Client: The target is a probable divalent-cation tolerance protein, a CutA homolog from Encephalitozoon: MKRPFAVSVTYPTRESAEESSCELVRRRLAACCQISEITSIYFWKEAIVKETEYKLIAKTFSSLFAGIQEFVAGSHPYEVPEITGMEMHLASRQYLEWMNSCVDDTGQAPNTRQ

The starting binder is a nanobody, numbered sequentially along its chain: QVQLQESGGGLVQAGGSLRLSCAASGRSISTYIMGWYRQAPGKERELVATISILGYGHYADSVRGRFTIARDNAKNTVYLQMNSLNPEDTAVYYCNALKYARGPADYYQYWGQGTQVTVSS

This is the structural model for those sequences.
């Protein structure tokens, strides 16, 4: 049985997160994408920087992670984007049924031609 | 390492159209955010349009509905279709390529040399 998964990807702009979210849903790689504005704090050029970023959370299944990873790697504005996956060990039955109805998890690579 | 060369500028009467091209070499533009900027004499360079990696266009308010940005990754070229031109569009137009490395503060840009657009009344 495929397992429910949340895939996290971080973007430099709200527009890039929204564009990828639309494509993931359109390609039926995710049931839903949620975007939040975040503050990232990290070292860069010997200083602590504070930058606004946008976190995309894709609600999907474990069988689709490889396809999502391939799509994001080929379309992301970052050379090395954050792409992480977390399994949902618990989720309500009706929510899982809805998620399953939204995706195409036959194992086929997404069709990139539109 | 990305080299950009604009073409297609020139003199046109108000109400006319021009199509600018930006040919890229050195690297594929397929993973770059591409854009057009312009600078009129005595003014600061301003954004005209950008096109995302996924092909979504974004426009300055002053050109929305008149200009269209497009990319052809197979030809490594970006276009700006300019319709309904007016004298306020007179400027040098610059092509821009933008790529982030590891975060929003870690980016690099490449610029072309520009092409002159002159709109006569």

Where do they meet?

Consultant: The structures and binding effects here are all predictions, so experiments might show something different. The binder's CDR2 loop lies against target helices carrying Glu15, Glu19, Phe71 and Ser75. CDR3 covers target loop residues Pro12, Pro77, Tyr78 and Glu79, and reaches target strand residues Trp44, Glu51 and Glu53.

Client: Assume Ile33Gln+Pro104Tyr is introduced into the binder. Is binding predicted to drop?

Consultant: Yes, it's predicted to drop. Ile33 in CDR1 grazes target Pro77, while Pro104 in CDR3 rests against target Glu51 and Glu53. The variant has no reliable pose, so neither change can be singled out. The starting design remains our reference.

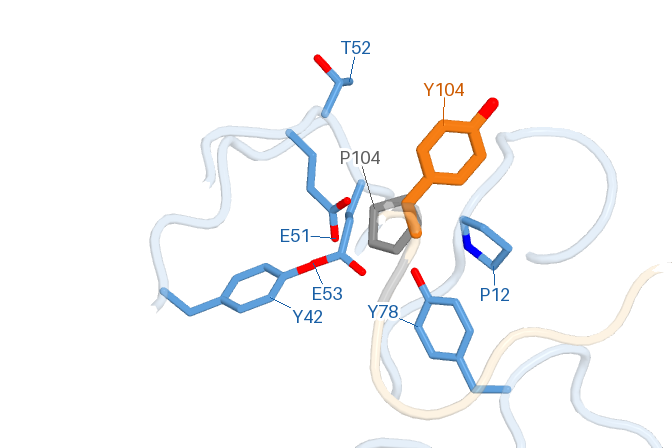
Pro104Tyr near target Tyr42, Glu51, Glu53 and Tyr78, with the old side chain gray, the new one orange and target residues blue. Throughout, dashed lines are the polar contacts of just the one model drawn; the text follows the consensus of the predictions, so the two can differ.

Client: In which direction does Tyr56Asp+Tyr108Trp push binding?

Consultant: Downward, by prediction. Tyr56 in CDR2 leans on target Glu19, and Tyr108 in CDR3 hydrogen-bonds to target Glu79. Aspartate may be repelled by the acidic helix, and tryptophan lacks tyrosine's hydroxyl, but the new contacts are uncertain.

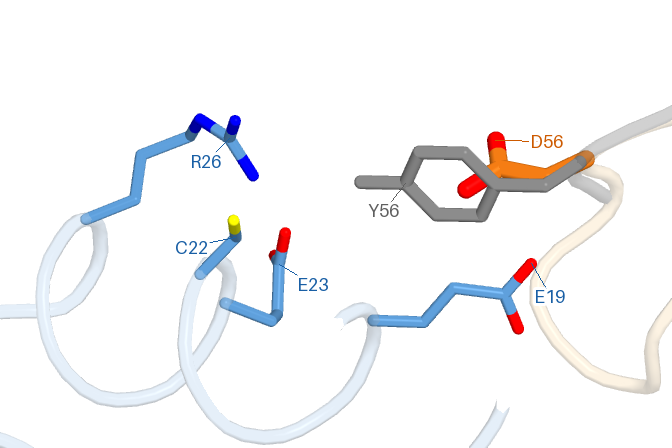
Tyr56Asp beside target Glu19, Cys22, Glu23 and Arg26.

Client: Is the Arg102His variant a stronger binder?

Consultant: No, it's predicted to be weaker. Arg102 in CDR3 only brushes target Tyr78, and the variant can't be placed with confidence, so the contacts don't explain the loss.

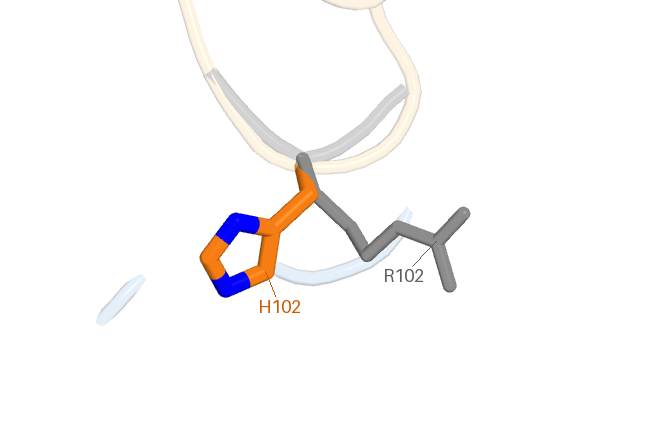
Arg102His, with no target residue close enough to draw.

Client: How would you classify the effect of Thr31Ala+Pro104Leu on affinity: enhancing, neutral or detrimental?

Consultant: Strongly detrimental, as modelled. Thr31 in CDR1 hardly reaches target Gly74, whereas Pro104 sits against the target's strands. No dependable pose emerges. Proline's rigid ring may hold CDR3 in shape, though both its replacements come with a second change.

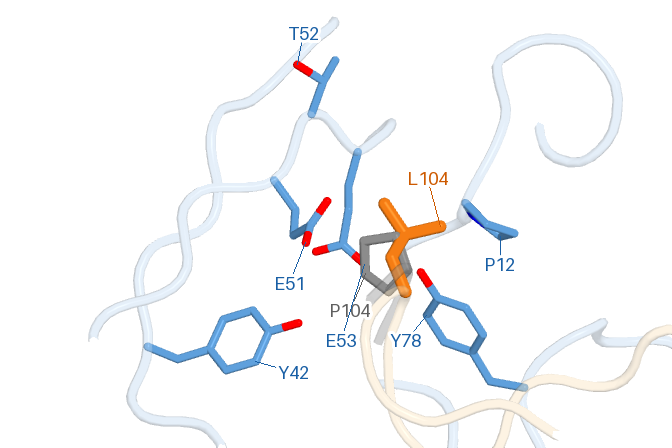
Pro104Leu near target Tyr42, Glu51, Glu53 and Tyr78.

Client: Suppose we introduce Ser52Ala+Ala105Ser. Is binding predicted to drop?

Consultant: No, it's predicted to rise, and this becomes the reference. In CDR2, Ser52's hydrogen bond to target Glu19 gives way to Ala52 touching target Glu15, while the binder's Ile53, Leu54 and Gly55 gain backbone hydrogen bonds to that same Glu19. In CDR3, Ala105 simply touches target Glu51. Ser105 hydrogen-bonds to target Tyr42 and Glu51, and adds packing and backbone hydrogen bonds with target Tyr42 and Trp44. These gains apparently outweigh the contacts that binder Lys99 and Tyr100 lose with target Glu79, though either change could be responsible.

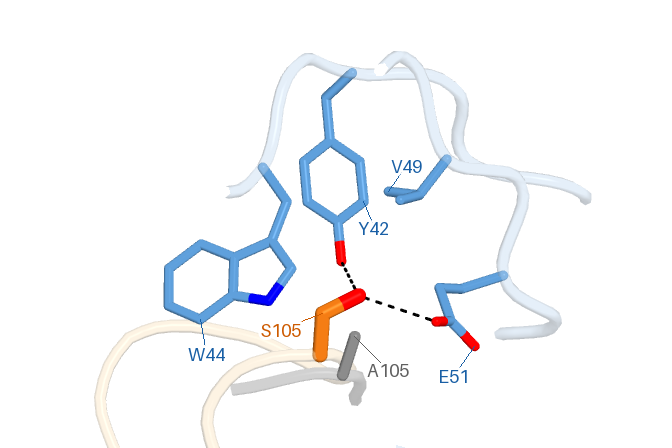
Ala105Ser among target Tyr42, Trp44, Val49 and Glu51.

Client: Which way does His58Arg push binding?

Consultant: Sharply downward, in the prediction. His58 in CDR2 lies against target Glu15 and hydrogen-bonds to it; with arginine there is no trustworthy pose. Histidine's compact fit may matter more than gaining a positive charge.

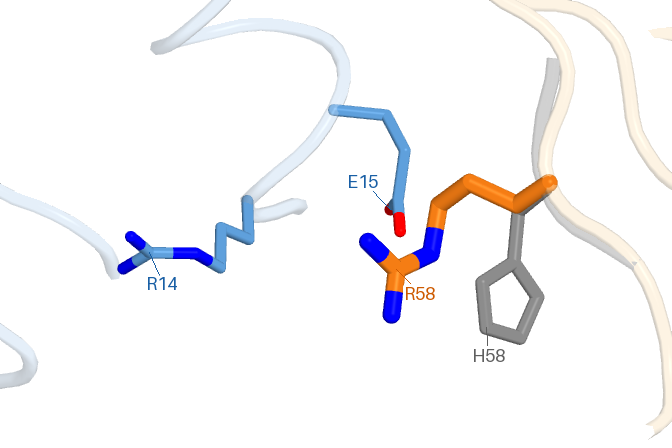
His58Arg, laid onto the reference's pose, near target Arg14 and Glu15.

Client: Is the Tyr56Phe variant a stronger binder?

Consultant: Yes, it's predicted to be stronger, making it the new reference. Phenylalanine keeps tyrosine's packing against target Glu18 and Glu19 and the backbone hydrogen bond to the latter, and also reaches target Cys22. Without its hydroxyl, the ring probably settles better against that fairly nonpolar residue.

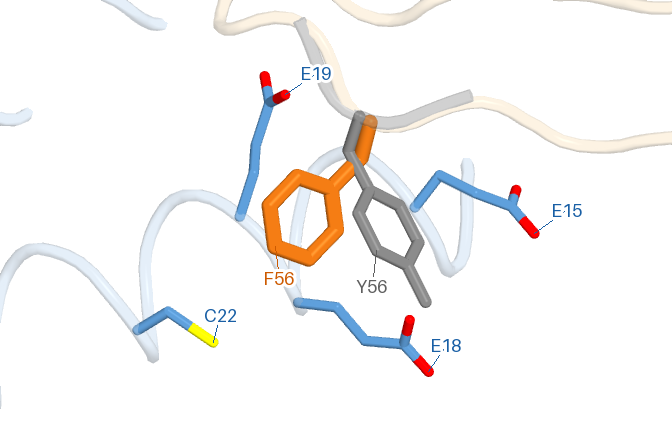
Tyr56Phe beside target Glu15, Glu18, Glu19 and Cys22.

Client: Is Thr31Arg+Tyr100Phe enhancing, neutral or detrimental for affinity?

Consultant: Enhancing, as computed, so both changes join the reference. Thr31 has no stable contact, but Arg31 hydrogen-bonds to the backbone of target Ala73 and His76. Phe100 in CDR3 covers target Pro12, Pro77 and Tyr78 just as tyrosine does, and binder Lys99 gains a salt bridge with target Glu79. Arginine's reach is a plausible cause, though its effect isn't isolated.

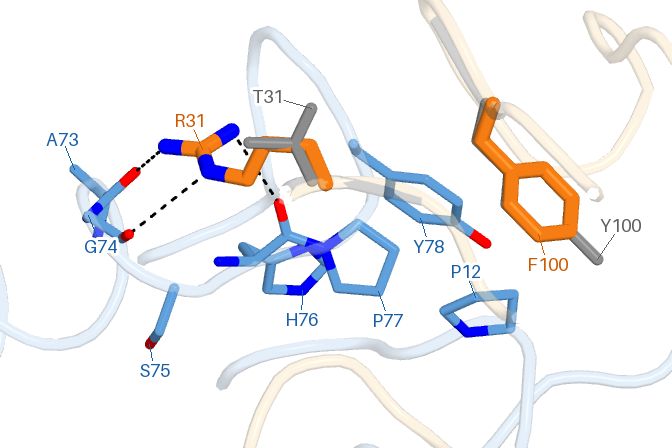
Thr31Arg+Tyr100Phe with target Pro12, Ala73, His76, Pro77 and Tyr78.

Client: Assume Arg31Glu+Phe56Lys is introduced. Is binding predicted to fall?

Consultant: Yes, it's predicted to fall steeply. Glu31 loses arginine's hydrogen bonds to the target backbone. Lys56 forms a salt bridge with target Glu18 and touches target Glu15, but gives up target Cys22. The new charge pair seemingly can't make up for those losses.

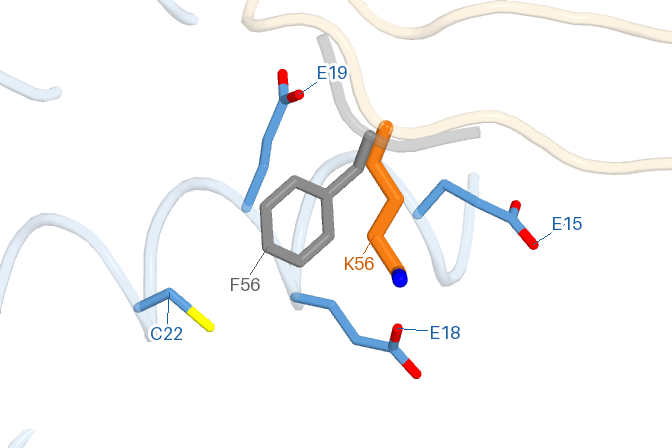
Phe56Lys beside target Glu15, Glu18, Glu19 and Cys22.

Client: In which direction does Ile53Leu push binding?

Consultant: Nowhere much; predicted binding stays put, as does the reference. This CDR2 residue loses contact with target Ser75 but keeps target Pro77 and the backbone hydrogen bond to target Glu19. Either branched side chain seems to serve.

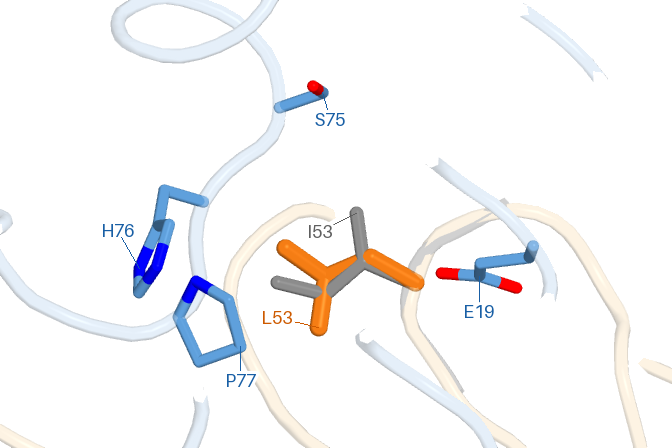
Ile53Leu near target Glu19, Ser75, His76 and Pro77.

Client: Does the Ile33Leu+Gly103Arg variant bind more strongly?

Consultant: No, it's expected to bind more weakly. Leu33 meets target Pro77 as isoleucine does. In CDR3, Gly103 skims target Tyr78, whereas Arg103 lies against target Tyr42. Contacts appear elsewhere too, so they don't explain the decline. Losing glycine's flexibility might strain the loop.

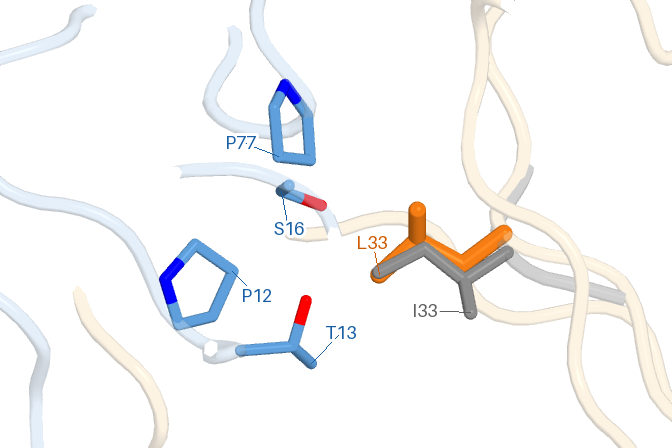
Ile33Leu near target Pro12, Thr13, Ser16 and Pro77.

Client: Classify Phe56Tyr+Ser105Ala: enhancing, neutral or detrimental?

Consultant: Highly detrimental to predicted affinity. Tyr56 loses the ring's contacts with target Glu18 and Cys22. Ala105 loses serine's side-chain hydrogen bonds to target Tyr42 and Glu51, and the backbone bond to target Trp44. Binder Lys99's salt bridge also goes. Since position 56 matters on its own, serine's share remains uncertain.

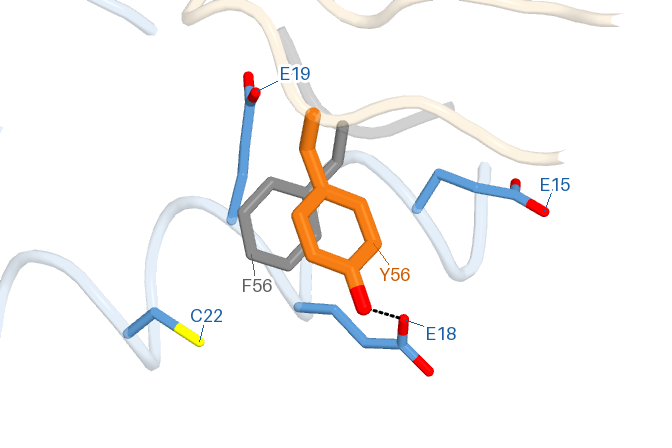
Phe56Tyr beside target Glu15, Glu18, Glu19 and Cys22.

Client: Suppose Ile53Leu+Arg102Lys is introduced. Is binding predicted to drop?

Consultant: No, it's predicted to stay about level, and the reference stands. Leu53 keeps isoleucine's contacts here, and neither residue at 102 engages the target steadily. Binder Ala52 picks up target Ser16 and Glu19 while binder Lys99 loses its salt bridge, perhaps an even trade.

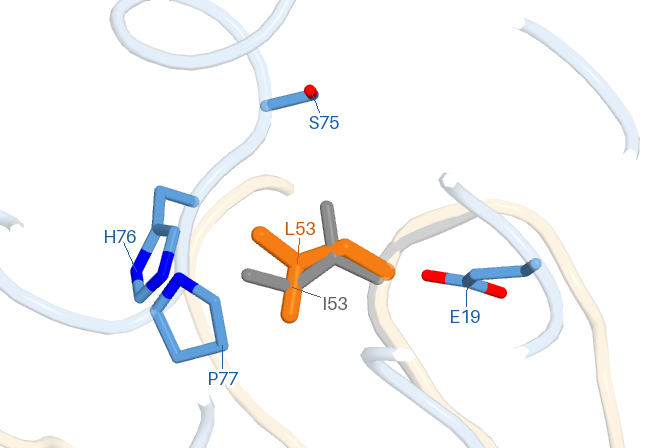
Ile53Leu with target Glu19, Ser75, His76 and Pro77.

Client: Which way does Phe100Glu move binding?

Consultant: Far downward, as modelled. Phenylalanine covers target Pro12, Pro77 and Tyr78, but glutamate scarcely meets that patch. Binder Lys99 and Ala101 lose their bonds to target Glu79, although binder Arg102 gains a salt bridge with target Glu53. A carboxylate probably suits neither the patch's rings nor their acidic neighbor.

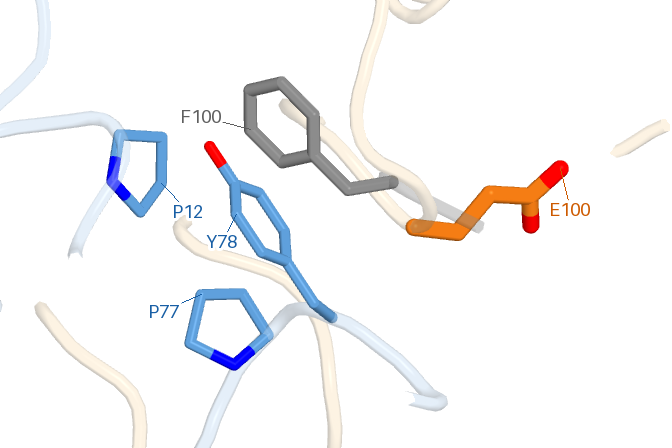
Phe100Glu near target Pro12, Pro77 and Tyr78.

Client: Is the Ala101Lys variant a stronger binder?

Consultant: No, it's predicted to bind about as well, so it isn't kept. Lys101 in CDR3 retains alanine's backbone-to-backbone hydrogen bond with target Glu79, adding packing and a salt bridge there. Binder Lys99 loses its own bridge, so one lysine may simply replace the other.

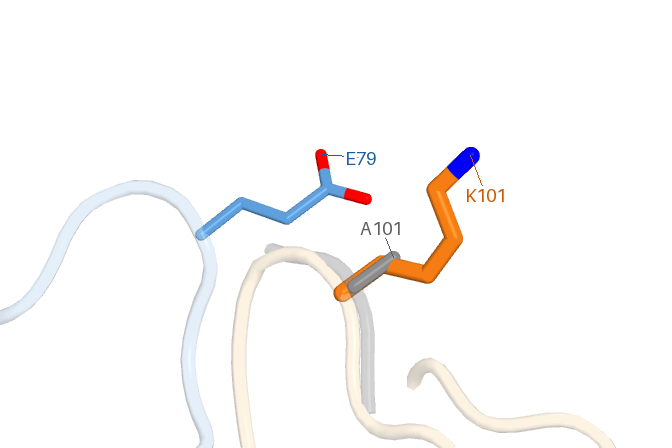
Ala101Lys beside target Glu79.

Client: Is the effect of Ile33Trp+Asp106Gln enhancing, neutral or detrimental?

Consultant: Severely detrimental, by prediction. Ile33 rests on target Pro77, and Asp106 in CDR3 on target Trp44. Tryptophan may be too bulky, but with paired changes and no credible pose, that's conjecture.

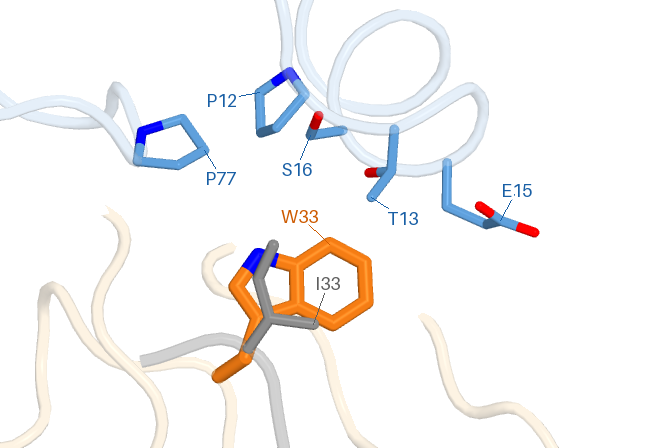
Ile33Trp near target Pro12, Thr13, Glu15, Ser16 and Pro77.

Client: Which design comes out best overall?

Consultant: The one carrying Thr31Arg+Ser52Ala+Tyr56Phe+Tyr100Phe+Ala105Ser. It's predicted to bind far better than the start, with a confidently modelled interface. Its sequence is: QVQLQESGGGLVQAGGSLRLSCAASGRSISRYIMGWYRQAPGKERELVATIAILGFGHYADSVRGRFTIARDNAKNTVYLQMNSLNPEDTAVYYCNALKFARGPSDYYQYWGQGTQVTVSS

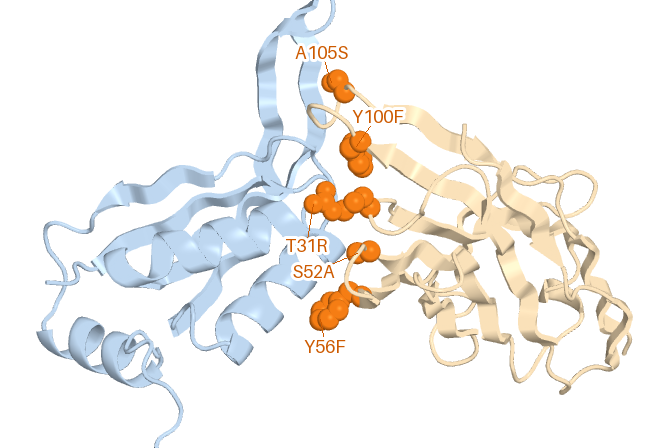
The final complex, with the target pale blue, the binder pale orange and side chains that differ from the start as orange spheres.

Client: So what does this target want from a binder?

Consultant: The predictions favor aromatic rings at two places: Phe56 against target Glu18, Glu19 and Cys22, and Phe100 over target Pro12, Pro77 and Tyr78. Around them, they favor well-placed hydrogen bonds: the CDR2 backbone to target Glu19, His58 to target Glu15, Ser105 to the target's strands, Arg31 to its backbone, and residue 101's backbone to target Glu79. Support for binder Arg31, Ser105 and the small Ala52 comes only from paired changes.

Binder position 53 tolerates leucine, and 101 and 102 tolerate lysine. The predictions discourage Phe100Glu, His58Arg and Arg102His and, less certainly, a charge at 56, an acid at 31, or replacing Ile33, Gly103 or Pro104. Although the site is acidic, fit appears to count for more than added positive charge.